# Shaping a nanobody interface with a cyclophilin-like domain

The starting design is a 126-residue nanobody that sits against a cyclophilin-like domain-containing protein from Pseudomonadota, using all three CDR loops and part of its framework.

Target sequence: MKIRLTLGEQVIFASLEDTPSGRDFLSLLPMTLMLEDYNTTEKICDLPRHLSSDKAPKGYAPSAGDITYYAPWGNIAIFYRNFEYSSGLIKLGQIEDNLEGLALTGRIKMQVEAL

Starting design: EVQLVESGGGLVQPGGSLRLSCAASGRISSIVAMAWYRQAPGKGRELVAGIFSDGVTHYADSVKGRFTISRDNAKNTLYLQMNSLRPEDTAVYYCVAKVIVAADLATRTYEIENYWGQGTLVTVSS

In silico complex, binder last:
Amino acid sequence: MKIRLTLGEQVIFASLEDTPSGRDFLSLLPMTLMLEDYNTTEKICDLPRHLSSDKAPKGYAPSAGDITYYAPWGNIAIFYRNFEYSSGLIKLGQIEDNLEGLALTGRIKMQVEAL
Amino acid sequence: EVQLVESGGGLVQPGGSLRLSCAASGRISSIVAMAWYRQAPGKGRELVAGIFSDGVTHYADSVKGRFTISRDNAKNTLYLQMNSLRPEDTAVYYCVAKVIVAADLATRTYEIENYWGQGTLVTVSS
């Protein structure tokens, strides 16, 4: 399932997993995420509601480019560096382009749309 | 705006129990999730347990089976029942609420803020 991410003038593409969590995130689109830095490894944004965790693995170790959902708090986490195993973390999808715009320090406004 | 006041912390022996309370006031109808976080000396804050407005709960692996989060909607109070306490549970425990403070439906942009209590100290020591 293809999505478009717009950061100012930069447009990058990603894909969502065809899972209950991925489909539930798709159902929120289009939306604007106000991303903030976390752990120097990821950008995070709270969601207004939780997503389905049905059939999700217990956790995993994210890779750079992963779009993830932290189920215990209900936030998106988009990684621009690898990170260690995190219980409650669900992969939603992955970015198919370069990550330079996400790795910049500071708050980022990102429009997310289904294709 | 939401105000959160924690209580129920204290000194307890290993294997003991405590019940933490968090009284919420203010714009409580805009709360979409609540949680307990803890911060041990020299460490970062970690999520202990969370509860969404529809009643769905989540727990950190380190506390599953020992801690129970619950909410009394009539009293607007969040609870954490802590059983089988261990020395590594020693921390300041914080109540936090996720609040939608504004929404722009045309752009599907939500302003979400987190409100934190002052914390309550739990010490587990023999």
């Amino acid at each position: 399932m293809k999505i478009r991410l717009t950061l100012g003038e930069q447009v990058i593409f990603a894909s969502l997993e065809d899972t209950p969590s991925g489909r539930d995130f798709l159902s929120l689109l289009p939306m604007t995420l106000m991303l903030e830095d976390y752990n120097t490894t990821e950008k995070i944004c709270d969601l207004p509601r939780h997503l389905s965790s049905d059939k999700a693995p217990k956790g995993y170790a994210p890779s750079a480019g992963d779009i993830t959902y932290y189920a215990p708090w209900g936030n998106i986490a988009i990684f621009y560096r690898n990170f260690e195993y995190s219980s409650g973390l669900i992969k939603l999808g992955q970015i198919e382009d370069n990550l330079e715009g996400l790795a910049l320090t500071g708050r980022i406004k990102m429009q997310v749309e289904a294709l | 705006e939401v105000q959160l006041v924690e209580s129920g912390g204290g000194l307890v022996q290993p294997g003991g129990s405590l019940r933490l309370s968090c009284a919420a006031s203010g714009r409580i109808s805009s709360i979409v999730a609540m949680a307990w976080y803890r911060q041990a000396p020299g460490k970062g804050r970690e999520l202990v347990a969370g509860i969404f407005s529809d009643g769905v709960t989540h727990y950190a692996d380190s506390v599953k089976g020992r801690f129970t989060i619950s909410r009394d909607n009539a009293k607007n109070t969040l609870y954490l029942q802590m059983n089988s306490l261990r020395p590594e549970d020693t921390a300041v425990y914080y109540c936090v609420a996720k609040v939608i403070v504004a929404a722009d439906l045309a752009t599907r942009t939500y302003e979400i803020e987190n409100y934190w209590g002052q914390g309550t100290l739990v010490t587990v020591s023999s």

Residues are numbered sequentially along each chain, not by an antibody scheme. Every statement about binding comes from a predicted interface score, and the structures too are computed rather than measured.

The binder gathers A35, L47, F52, V96, K98 and N114 around the target's W73. CDR2 also covers the target's H50, while CDR3 runs past the target's D46 and P48 and pairs its backbone with a strand at T32. Each candidate is made from the best design so far and compared with it.

## CDR3 from the target's T32 to W73

The first candidate carries Y110A in CDR3, which is predicted to impair binding. Alanine still touches the target's P48, but a methyl group offers far less surface than a tyrosine ring. Nearby, binder R108 gains a backbone-directed hydrogen bond to the target's P30 but stops packing against M31, and binder T109 loses contact with the target's T32. The ring may therefore help to position this stretch of the loop.

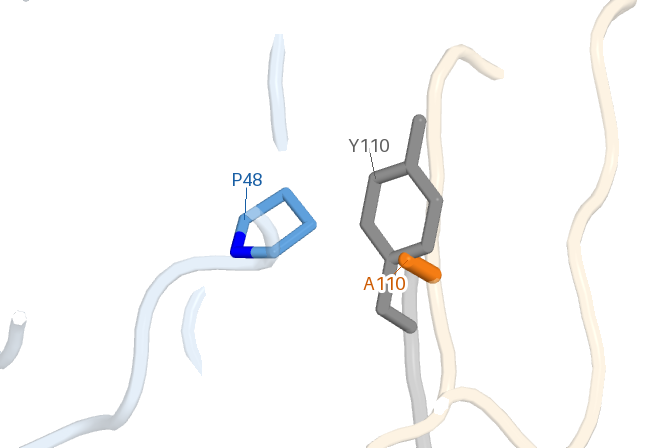
Y110A beside the target's P48, with the old side chain in gray, the new one in orange and the target in blue. These views use one predicted model apiece and draw its polar contacts as dashes; the discussion ignores those that don't recur across predictions.

Next door, T109S leaves the modelled interface about as good as before. Serine contacts the target's T32 as threonine does, suggesting that the extra methyl group contributes little. The mutation is not carried forward.

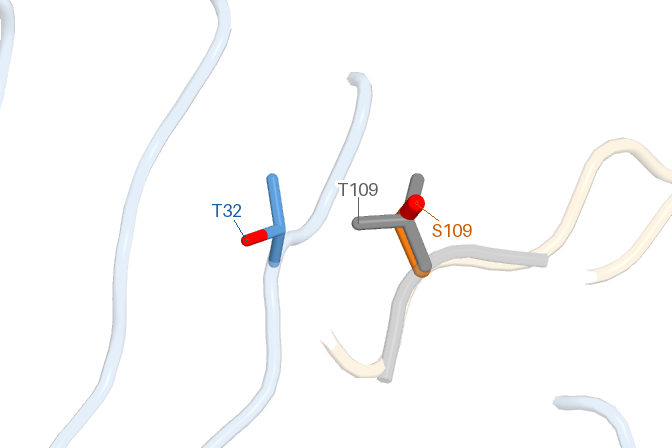
T109S next to the target's T32.

K98W, also in CDR3, is computed to be strongly unfavorable. The lysine forms a salt bridge with the target's D46, lies against W73, and hydrogen-bonds to the target backbone at L47, W73 and G74. Tryptophan cannot be placed reliably, so its contacts are unknown. A rigid, neutral ring probably cannot replace a flexible chain whose charged tip serves several acceptors at once.

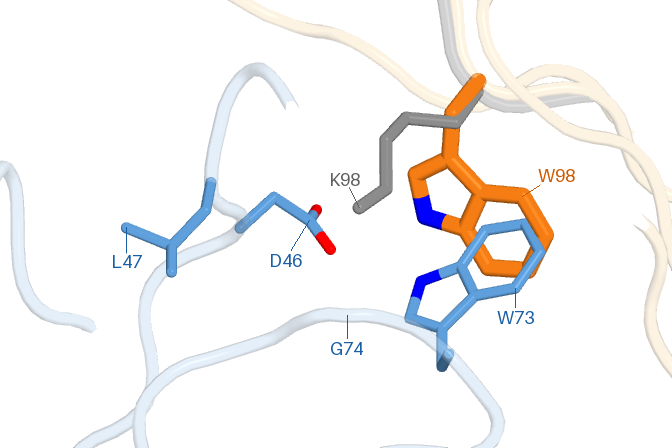
K98W laid onto the earlier design's pose, with the target's D46, L47, W73 and G74.

## CDR2 and the surface around the target's H50 and P48

Combining D54Y and H58L in CDR2 gives a candidate that scores far below the starting design. Binder D54 had hydrogen-bonded to the target's H50, and binder H58 had rested against the target's A71 and P72. The variant has no dependable modelled arrangement. Losing the short polar partner of H50 is a plausible cause, but the two mutations cannot be judged separately.

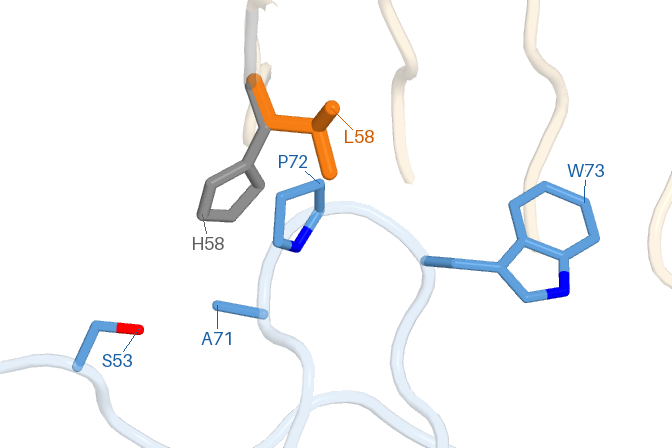
H58L laid onto the earlier design's pose, near the target's S53, A71, P72 and W73.

When D54I is paired with I112R in CDR3, the modelled interface deteriorates sharply. Isoleucine cannot supply the aspartate's hydrogen bond to the target's H50, and arginine puts a long, charged chain where binder I112 fitted against the target's D46, L47 and P48. The new pose is again uncertain. Both double mutants remove D54, which hints at its importance without establishing it.

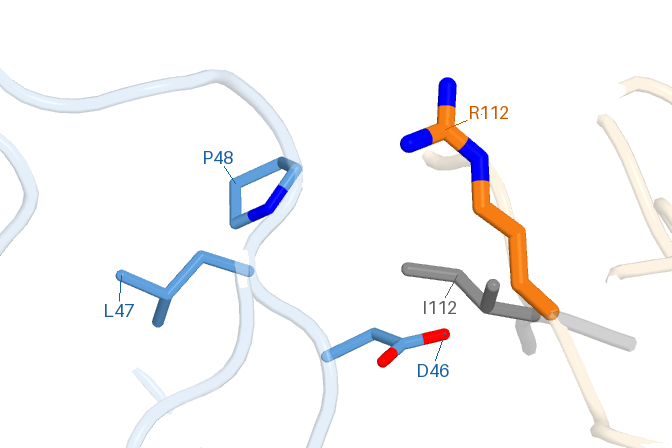
I112R beside the target's D46, L47 and P48.

The CDR2 mutation V56L is predicted to improve binding. Valine and leucine both lie against the target's H50, so no new partner explains the gain. Leucine reaches one carbon farther and may cover the imidazole ring more closely. This candidate becomes the best design so far.

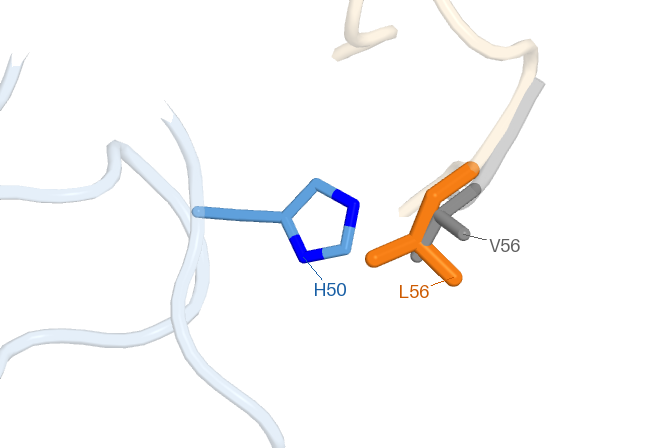
V56L next to the target's H50.

## The target's D46, W73 and neighboring backbone

Two CDR3 mutations, R108G and N114R, are together favored by the calculation. Glycine keeps the backbone hydrogen bond with the target's T32, but gives up the arginine's hydrogen bonds to the L28 and L29 backbone and its packing against P30 and M31. At binder position 114, a hydrogen bond to the target's D46 becomes a salt bridge, and contact with W73 remains. Binder K98 meanwhile loses its own salt bridge to D46. The new charge pair may outweigh these losses, although neither mutation is tested alone. Both are carried forward with V56L.

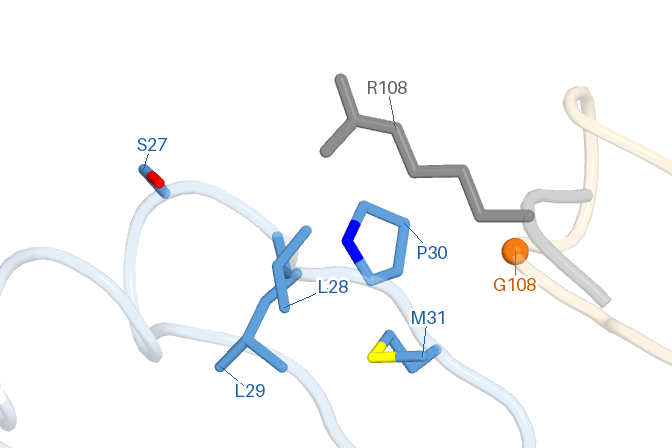
R108G beside the target segment from S27 to M31.

A candidate with F52W in CDR2 and T107K in CDR3 scores below the best design so far. The larger ring keeps the target's H50 and G74 but trades W73 for R49. Binder residue 107 only grazes the target's P30 to T32 with either side chain, while binder T109 and Y110 lose their packing against T32 and M31, respectively. A poorly seated indole, a disturbed CDR3 or both could be responsible.

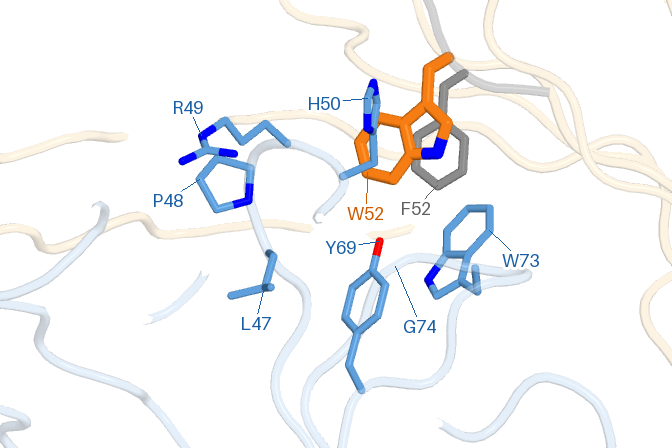
F52W among target residues including R49, H50, W73 and G74.

With A33I in CDR1, the modelled interface improves. Alanine scarcely reaches the target's W73, whereas isoleucine packs against it, probably filling spare room beside the indole with nonpolar surface. The surroundings adjust too: binder Y37 gains contact with W73 as binder L47 loses it, and binder V32 now meets the target's P48. A33I joins the retained mutations.

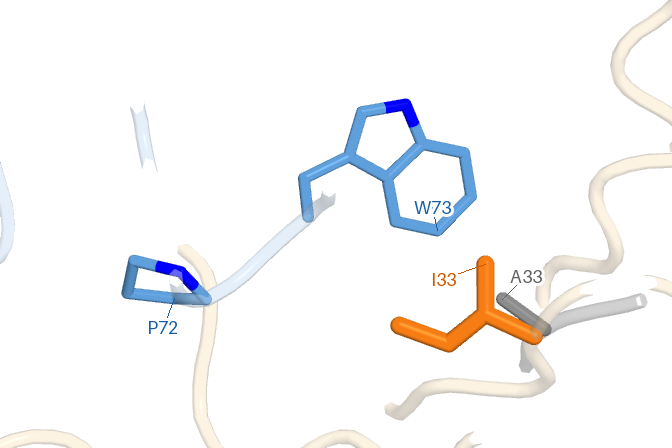
A33I beside the target's P72 and W73.

## Packing against the target's H50, G74 and P48

F52I is strongly disfavored by the calculation. In the best design so far, this phenylalanine spans the target's H50 and G74, but isoleucine reaches only H50. Binder D54 also loses its hydrogen bond and packing with H50, and binder V32 leaves the target's P48. Hydrophobicity alone seems insufficient here, since a chain branched near the backbone has a very different shape from a flat ring.

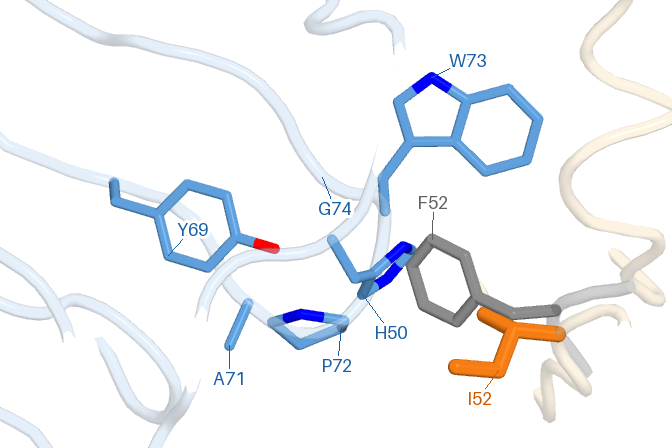
F52I with the target's H50, Y69 and A71 to G74.

Lengthening a CDR1 side chain through V32L is computed to be unfavorable. Leucine touches the target's P48 just as valine does, and binder K98 even regains its salt bridge with the target's D46. The contacts do not explain this result, and valine stays.

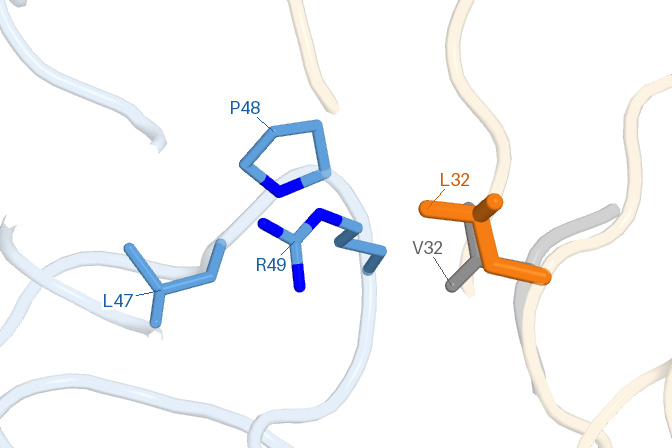
V32L near the target's L47, P48 and R49.

Y110F makes essentially no difference to predicted binding. Both rings pack against the target's M31 and P48, so the hydroxyl appears dispensable. Read alongside Y110A, this suggests that the ring is the useful part of the side chain. The design keeps its tyrosine.

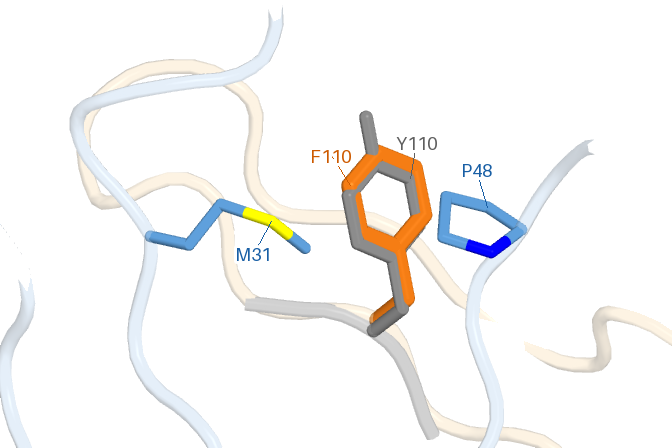
Y110F with the target's M31 and P48.

Back in CDR2, F52N is predicted to impair binding severely. Asparagine retains contact with the target's H50 but not G74. Binder L56 loses H50 and binder V32 loses the target's P48, although binder L47 returns to the target's W73. A small polar residue thus shares the fate of the nonpolar isoleucine, supporting the inference that phenylalanine both fills this site and organizes its neighbors.

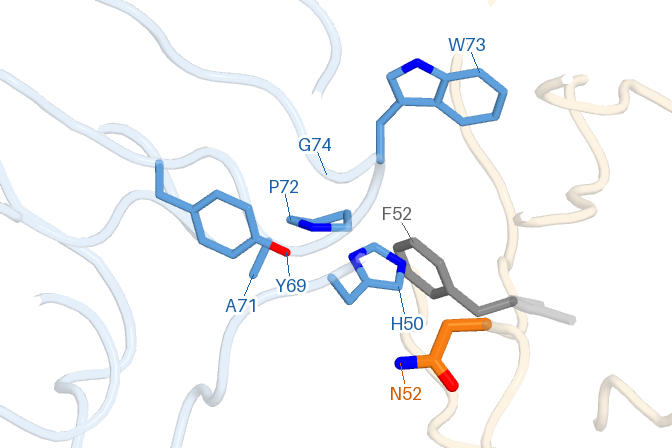
F52N with the target's H50, Y69 and A71 to G74.

The calculation disfavors L56T. Leucine lies against the target's H50, while the shorter, more polar threonine hardly reaches it. This agrees with V56L: among the side chains tried here, the longest nonpolar one appears to cover the histidine best.

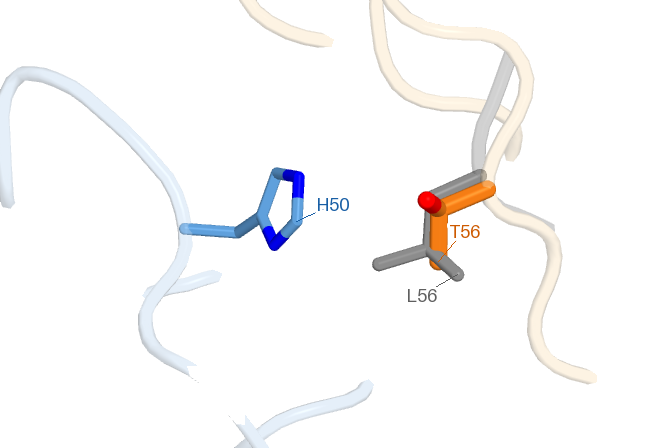
L56T beside the target's H50.

## CDR3 at the target's T32 and D46

With G108R and R114D together, the modelled interface deteriorates. Arginine 108 recovers its earlier contacts with the target's L28 to M31. Aspartate 114, however, loses both the salt bridge to the target's D46 and the packing against W73, and it places a negative charge close to D46. Binder K98 regains its salt bridge but loses its hydrogen bond to the target's L47, and binder T107 loses its backbone pairing with the target's T32. Repulsion between the carboxylates is a likely cause, though this pair of mutations does not isolate it.

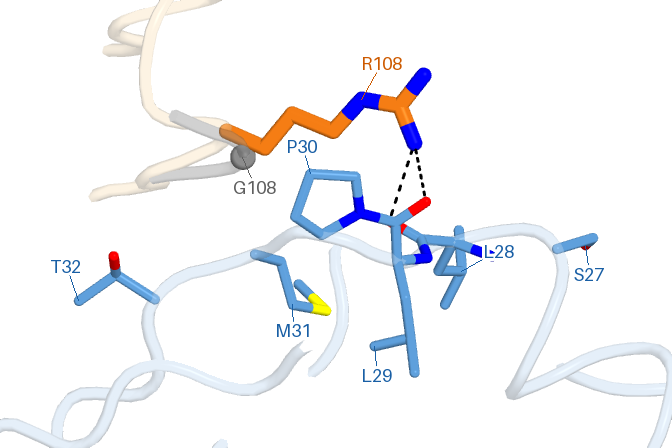
G108R beside the target segment from S27 to T32.

## The whole interface

The best design overall carries A33I, V56L, R108G and N114R, and its predicted binding is far better than that of the starting design. Its interface is modelled with confidence and also includes framework residue D61, which forms a salt bridge with the target's K58 and a hydrogen bond with S87.

Final design: EVQLVESGGGLVQPGGSLRLSCAASGRISSIVIMAWYRQAPGKGRELVAGIFSDGLTHYADSVKGRFTISRDNAKNTLYLQMNSLRPEDTAVYYCVAKVIVAADLATGTYEIERYWGQGTLVTVSS

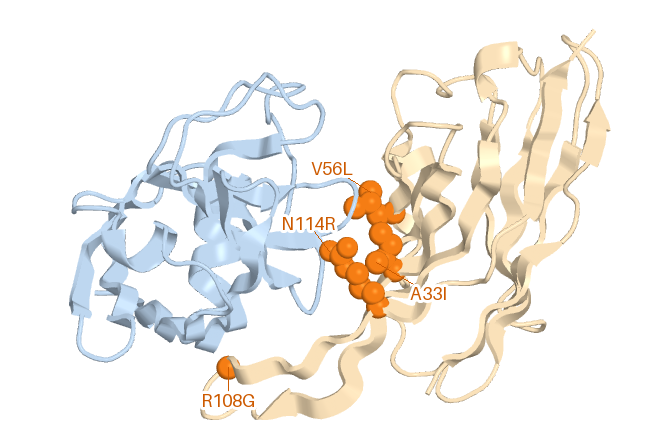
The final complex, with the target in pale blue, the binder in pale orange and the side chains that differ from the start as orange spheres.

The predictions favor a binder that fits nonpolar surface closely around the target's W73, H50 and P48. On the binder, that means isoleucine at 33 to reach W73, leucine at 56 to cover H50, and phenylalanine at 52 to span H50 and G74. Beside P48, they prefer valine to leucine at 32 and accept either tyrosine or phenylalanine at 110.

Around the target's D46, they favor positive charge: lysine at binder position 98 to hydrogen-bond with the target backbone, and probably arginine at 114 for the salt bridge. Along the target's T32 strand, backbone pairing seems to matter more than side chains, with serine tolerated at binder position 109 and glycine at 108 in the company of R114.

The changes to avoid most, by these predictions, are tryptophan in place of binder K98 and a smaller, nonaromatic residue in place of F52, followed by short side chains at 56 or 110. Paired mutations give less direct reasons to keep binder D54, H58 and I112, and to place no negative charge beside the target's D46.